# Mutating a minibinder against a bacterial acyl-CoA thioesterase

The surface covered by this 93-residue minibinder consisted mostly of loops on a bacterial acyl-CoA thioesterase, with exposed hydrophobic side chains among charged ones. All structures and binding outcomes here were computed, and none was measured.

Target: MKSAEAKWAEIRHQVAFYELDPIQVVWHGNYLNYFEKARTALFNENGVDLYEFYAREGILFPIIKTSTKHIAPLRYHDELICRATIVDARVKLVVDFEIRKIHDGGVCTRGRTEQVAVRAPDMEMLFSVPGEIRRALGFWP

Starting binder: GIEELRRRLEEHRDKLSENQLRQAEALIDQLEAFQRNPSEESYEAFFAAGLVLMEGMFDELNGDEETVEFIEFLASTFARQARKIYQKYKAAQ

This is the structural model for those sequences.
């Protein structure tokens, strides 16, 4: 259904000691690093390299919104899968995230990021994602 | 400016859905309102409204290359005009 047409990618990660907070669960800020890695994998697997695009076209995609819902903690030695799914790429890049523990499949965190296109150096906000990127991510008409 | 946007919209009227036309006219109205009373707040409000209206226009695209190009022209032109108004306002501060 939608999942067969929706583009997604996953990364695997083992929680490192330095990723813990004082109560010995993953500090919530590190979830954004997991999102970053999964989002990069999603873009790369579809031929999208936003750094290369900036170098070539002068357009950046700053994150303007991040939301998270933390359901269950991650602890030292836990192995996780973070899935990034592109939800929309027309006006904004909207990516959903889901983090699960590998050994029991338990959902730990859900998230979403939104990025808008801006033209450097003036940082002019645009009302659309460039057609090349829309097409690569499956949001072309 | 704004008169050019209305002229270009009229030229493409037969290629747009009723909803797309309504959304494009609403965006023009928002740009006019921003021009009449520019501020940091109205600039942010214009962009927030513009993102929503542009999403609606893209929801109804059908793959006609000319229509896609026109919608992209609207997106870039509205953003450019709003920034020109905002820059003029900032220069006067």
């Amino acid at each position: 259904m939608k999942s067969a047409e929706a583009k997604w990618a996953e990364i695997r990660h083992q929680v490192a000691f330095y990723e813990l907070d004082p109560i010995q669960v993953v500090w919530h800020g590190n979830y954004l690093n997991y999102f970053e890695k999964a989002r990069t994998a999603l873009f790369n697997e579809n031929g999208v390299d936003l750094y290369e695009f900036y170098a070539r076209e002068g357009i950046l995609f700053p994150i303007i919104k991040t939301s998270t819902k933390h359901i269950a903690p991650l602890r030292y030695h836990d192995e996780l899968i973070c899935r990034a799914t592109i939800v929309d790429a027309r006006v904004k890049l909207v990516v959903d995230f889901e983090i699960r523990k590998i050994h029991d499949g338990g959902v730990c965190t859900r998230g979403r990021t939104e990025q808008v296109a801006v033209r450097a150096p003036d940082m002019e906000m645009l009302f659309s994602v460039p057609g090349e990127i829309r097409r690569a991510l499956g949001f072309w008409p | 400016g704004i008169e050019e946007l209305r002229r270009r919209l009229e030229e493409h009227r037969d290629k747009l859905s009723e909803n797309q036309l309504r959304q494009a006219e609403a965006l023009i109205d928002q740009l006019e309102a921003f021009q009449r009373n520019p501020s940091e707040e109205s600039y942010e409000a214009f962009f927030a409204a513009g993102l929503v209206l542009m999403e609606g226009m893209f929801d109804e695209l059908n793959g006609d290359e000319e229509t896609v190009e026109f919608i992209e022209f609207l997106a870039s032109t509205f953003a450019r005009q709003a920034r020109k108004i905002y820059q003029k306002y900032k220069a006067a501060q």

Each candidate was compared with the parent, the best design up to that point.

## 1. Ala75Glu

Binder Ala75, in helix 4, rested against target Phe127. The model suggested that Ala75Glu lowered affinity. No reliable complex emerged, perhaps because a larger, charged side chain was hard to bury beside that ring.

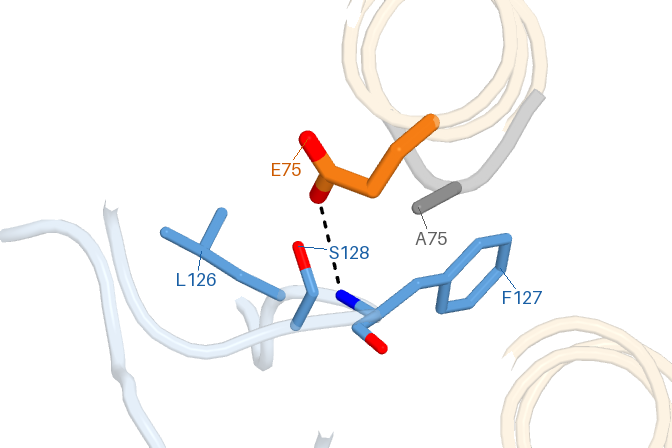
Ala75Glu near target Leu126, Phe127 and Ser128, with the old side chain gray, the new one orange and target residues blue. Each close-up shows one of several predicted models, with close polar atoms joined by dashes; only those that persist from model to model count as bonds in the text.

## 2. Ala79Ile

One turn along, binder Ala79 also touched target Phe127. With Ala79Ile in place, binding was expected to stay level with the parent. Isoleucine additionally reached target Glu124 and Leu126, but binder Leu51 and Phe78 lost contacts, possibly cancelling the gain.

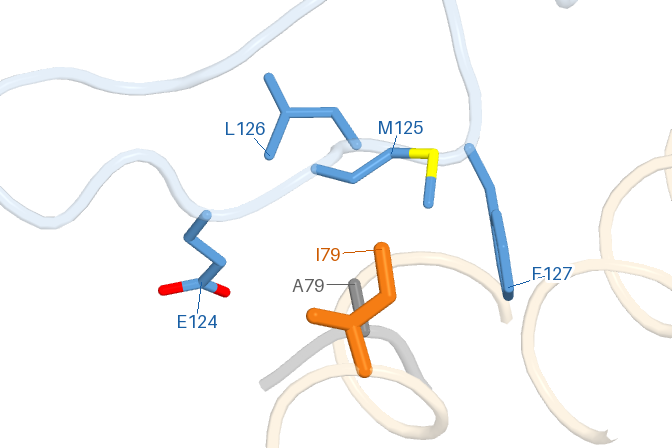
Ala79Ile beside target Glu124 through Phe127.

## 3. Leu51Val

Take Leu51Val, in helix 3, where the leucine met target Val91, Val116 and Phe127. Predicted binding hardly changed. Valine gave up Val116 but kept the others, so a shorter hydrophobic side chain seemed tolerable.

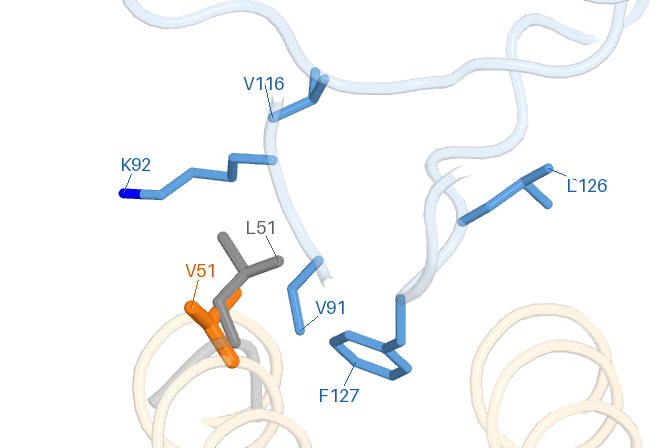
Leu51Val with target Val91, Lys92, Val116 and Phe127.

## 4. Leu51Phe

The same leucine, against target Val91, Val116 and Phe127, became phenylalanine. With Leu51Phe, the modelled binder appeared to hold more tightly, and this became the parent. The ring kept those partners and added target Lys92 and Met125, probably filling a hollow that leucine and valine left partly empty.

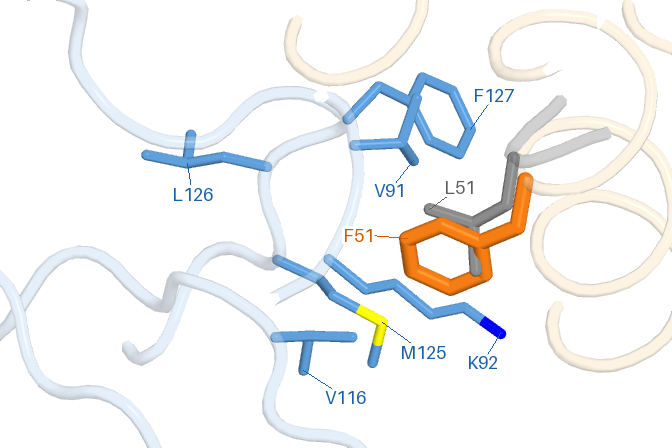
Leu51Phe among target Val91, Lys92, Val116, Met125 and Phe127.

## 5. Ala79Met

This mutation returned to binder Ala79, against target Phe127. For Ala79Met, predicted binding was lower. Methionine spread across target Met125, Leu126 and Phe127, so the contacts did not explain the drop. As with isoleucine, extra reach brought no benefit.

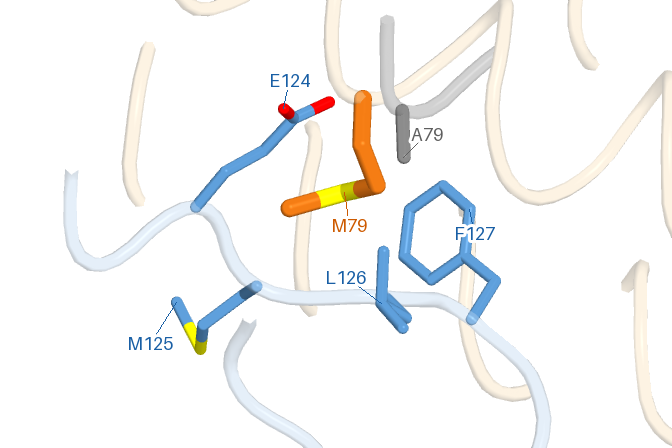
Ala79Met alongside target Glu124 through Phe127.

## 6. Phe47Tyr

Binder Phe47, in helix 3, lay against target Met125 and Phe127. When Phe47Tyr was applied, computed binding persisted essentially unchanged. Tyrosine kept both contacts and hydrogen-bonded to the Met125 backbone, which may only have repaid the cost of taking its hydroxyl out of water.

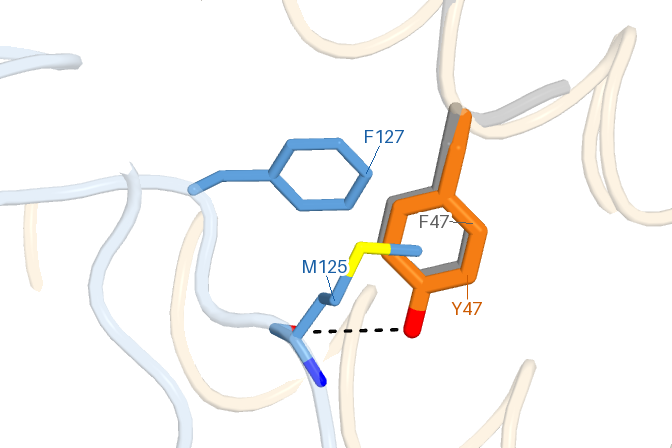
Phe47Tyr beside target Met125 and Phe127.

## 7. Phe47Leu

Here leucine replaced the same ring against target Met125 and Phe127. The model suggested that Phe47Leu raised affinity, and it was carried forward. Leucine kept both partners, while binder Glu65 reached target Trp140 and binder Glu72 hydrogen-bonded to target Ser128. The smaller side chain may have let the helices settle better.

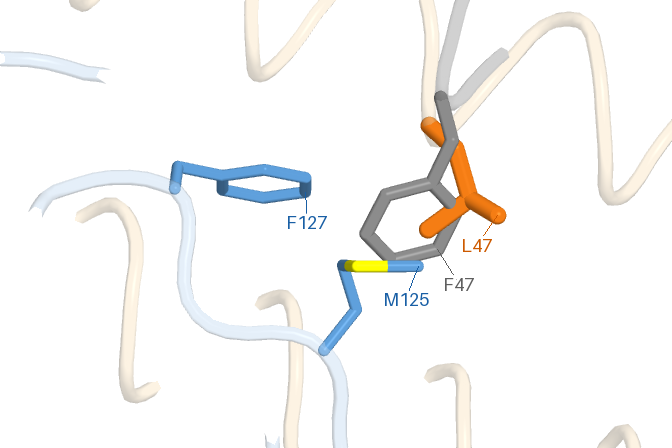
Phe47Leu next to target Met125 and Phe127.

## 8. Met54Asn

Binder Met54, in helix 3, also leaned on target Phe127. Once Met54Asn was introduced, binding was expected to fall sharply. Asparagine still touched the ring, but a short polar amide was probably a poor substitute for methionine in such greasy surroundings.

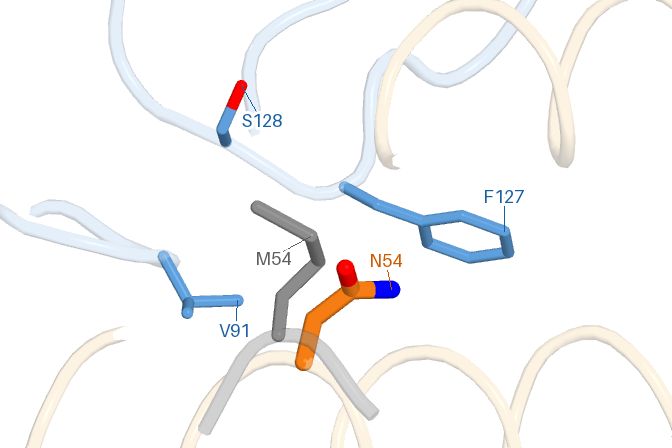
Met54Asn with target Val91, Phe127 and Ser128.

## 9. Ser76Asn

Consider Ser76Asn, in helix 4, where the serine only grazed target Glu124. It helped predicted binding and joined the parent. Asparagine merely brushed target Leu126 and Phe127, and the salt bridge from binder Asp59 to target Arg90 disappeared, so these contacts offered no clear explanation.

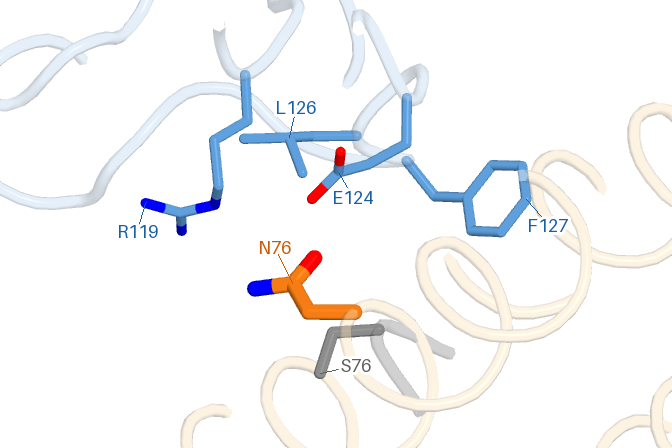
Ser76Asn near target Arg119, Glu124, Leu126 and Phe127.

## 10. Glu55Asn

Binder Glu55, in helix 3, sat against target Val91. With Glu55Asn, the binder appeared to hold less tightly in the model. Asparagine kept Val91 and hydrogen-bonded to target Arg90, but binder Phe58 and Val68 both lost target Pro141. That hydrophobic packing may have mattered more than the new bond.

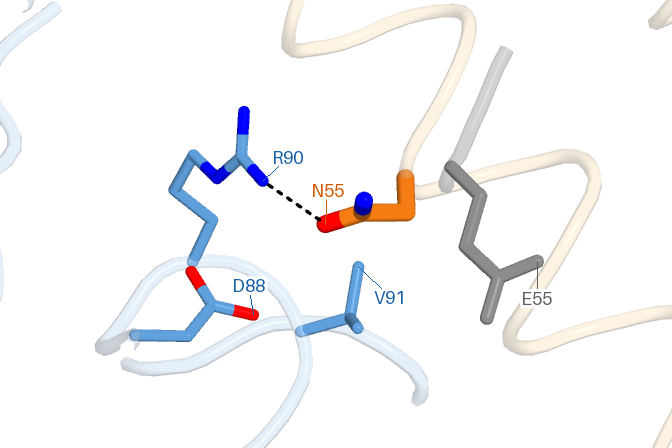
Glu55Asn beside target Asp88, Arg90 and Val91.

## 11. Gly50Leu

Binder Gly50, in helix 3, made only glancing contact with target Phe127. For Gly50Leu, predicted binding was steady. Leucine settled onto the ring while binder Phe46 and Ala75 left it, apparently trading old packing for new.

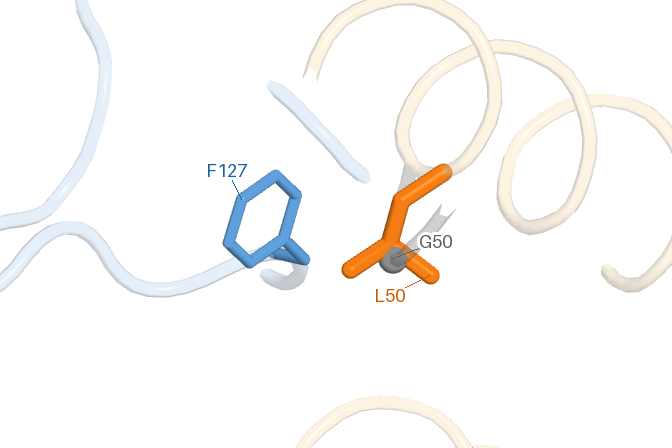
Gly50Leu next to target Phe127.

## 12. Leu47Trp

In the current parent, binder Leu47 touched target Phe127. When Leu47Trp was applied, computed binding weakened greatly. Tryptophan contacted target Met125 as well, but binder Phe58 lost target Pro141 and binder Arg83 lost target Met123. With leucine ahead of phenylalanine and tyrosine, and tryptophan far behind leucine, space here seemed limited.

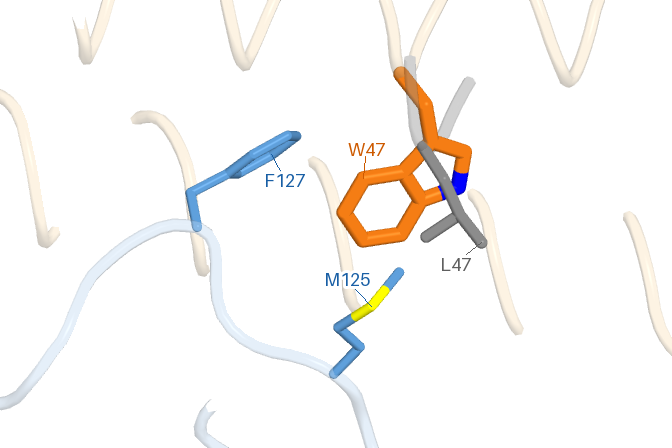
Leu47Trp beside target Met125 and Phe127.

## 13. Glu55Trp

Tryptophan next replaced binder Glu55, against target Val91. The model suggested that Glu55Trp left affinity far lower, and it could not place the binder with confidence. Crowding was a plausible cause. Both replacements here also removed a negative charge near target Arg90 and Lys92, which may have contributed.

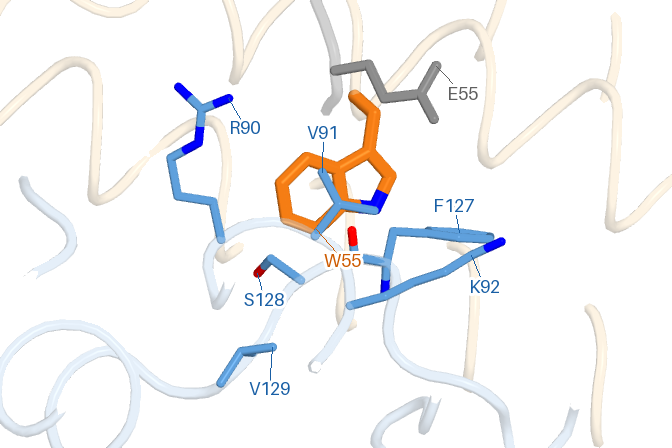
Glu55Trp, overlaid on the parent's binding arrangement, with target Arg90 through Lys92 and Phe127 through Val129.

## 14. Gly63Val

Binder Gly63, in the loop between helices 3 and 4, skimmed target Pro141. Once Gly63Val was made, binding was expected to decrease. Valine found no lasting partner, and binder Phe58 lost Pro141. The turn may have needed backbone angles that suit glycine but strain valine.

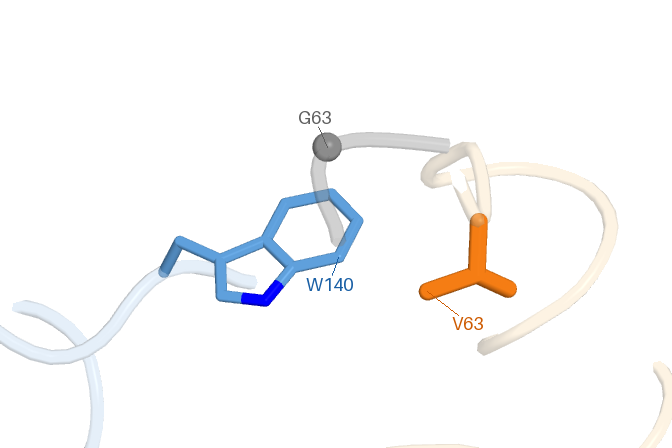
Gly63Val near target Trp140, with the parent overlaid on the candidate's binding arrangement.

## 15. Glu65Val

Now for Glu65Val, early in helix 4, where the glutamate had slight contact with target Pro141. It helped predicted binding and was kept. Valine nestled against target Trp140 and Pro141, whose rings likely preferred a hydrophobic neighbor to a carboxylate. Binder Leu61 also met Pro141, and binder Asn76 hydrogen-bonded to the target's Phe127 backbone.

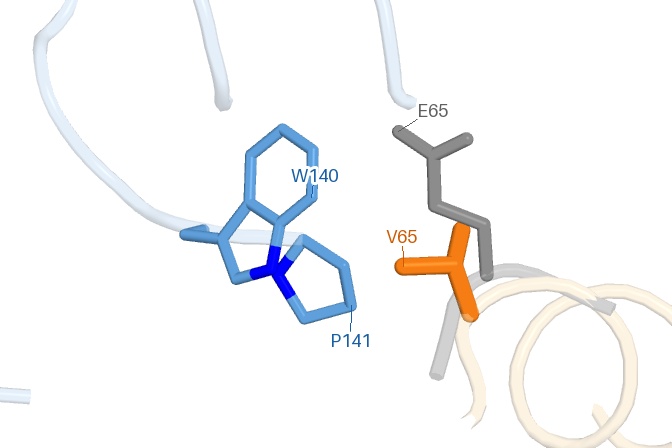
Glu65Val beside target Trp140 and Pro141.

## 16. Leu27Gln

Binder Leu27, in helix 2, had no consistent contact with the target. With Leu27Gln, the modelled binder appeared to hold much less tightly. Glutamine just reached target Phe127, while binder Phe58 and Val65 lost target Pro141 and binder Glu72 lost its hydrogen bond to target Ser128. Leucine had probably supported the core that positioned the binding helices.

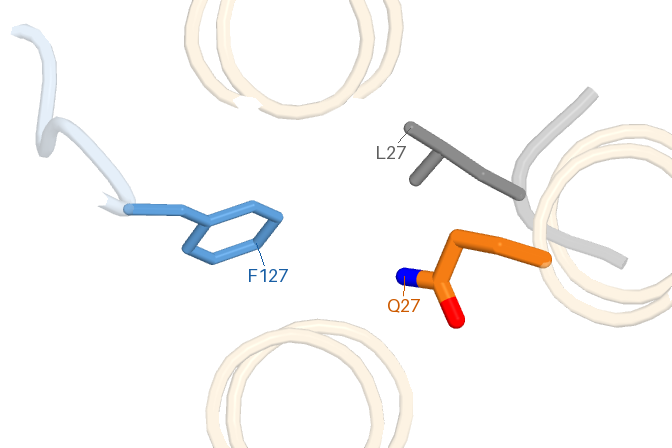
Leu27Gln with target Phe127.

## What the predictions favored

The best design was Phe47Leu/Leu51Phe/Glu65Val/Ser76Asn, with a confidently modelled interface and far better predicted binding than the start.

Final binder: GIEELRRRLEEHRDKLSENQLRQAEALIDQLEAFQRNPSEESYEAFLAAGFVLMEGMFDELNGDVETVEFIEFLANTFARQARKIYQKYKAAQ

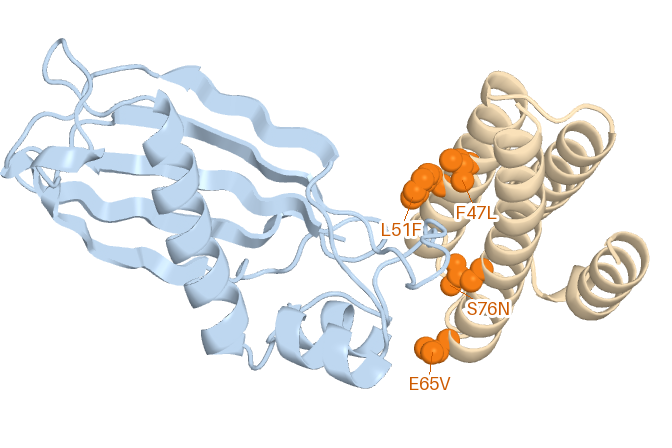
The final complex, with the target pale blue, the binder pale orange and the mutated side chains as orange spheres.

Target Phe127 was the center of the site, surrounded by binder Phe46, Leu47, Phe51, Met54, Ala75 and Ala79. The predictions favored hydrophobic side chains sized to each spot: a ring at 51 reaching toward target Val91 and Val116, leucine at 47, methionine at 54, and alanine at 75 and 79. A second hydrophobic patch, target Trp140 and Pro141, suited binder Val65, with Phe58, Leu61 and Val68 also on the proline.

At the polar rim, the model preferred asparagine at binder position 76 and glutamate at 55. Binder Asp59, Glu72 and Arg80 formed salt bridges with target Arg90, Arg134 and Glu124, respectively, though none of those binder positions was mutated.

The predictions argued against polar or charged replacements at binder positions 54 and 75, tryptophan at 47 or 55, methionine at 79, and disturbing the binder's Gly63 or Leu27. Additional contacts alone did not reliably improve predicted binding.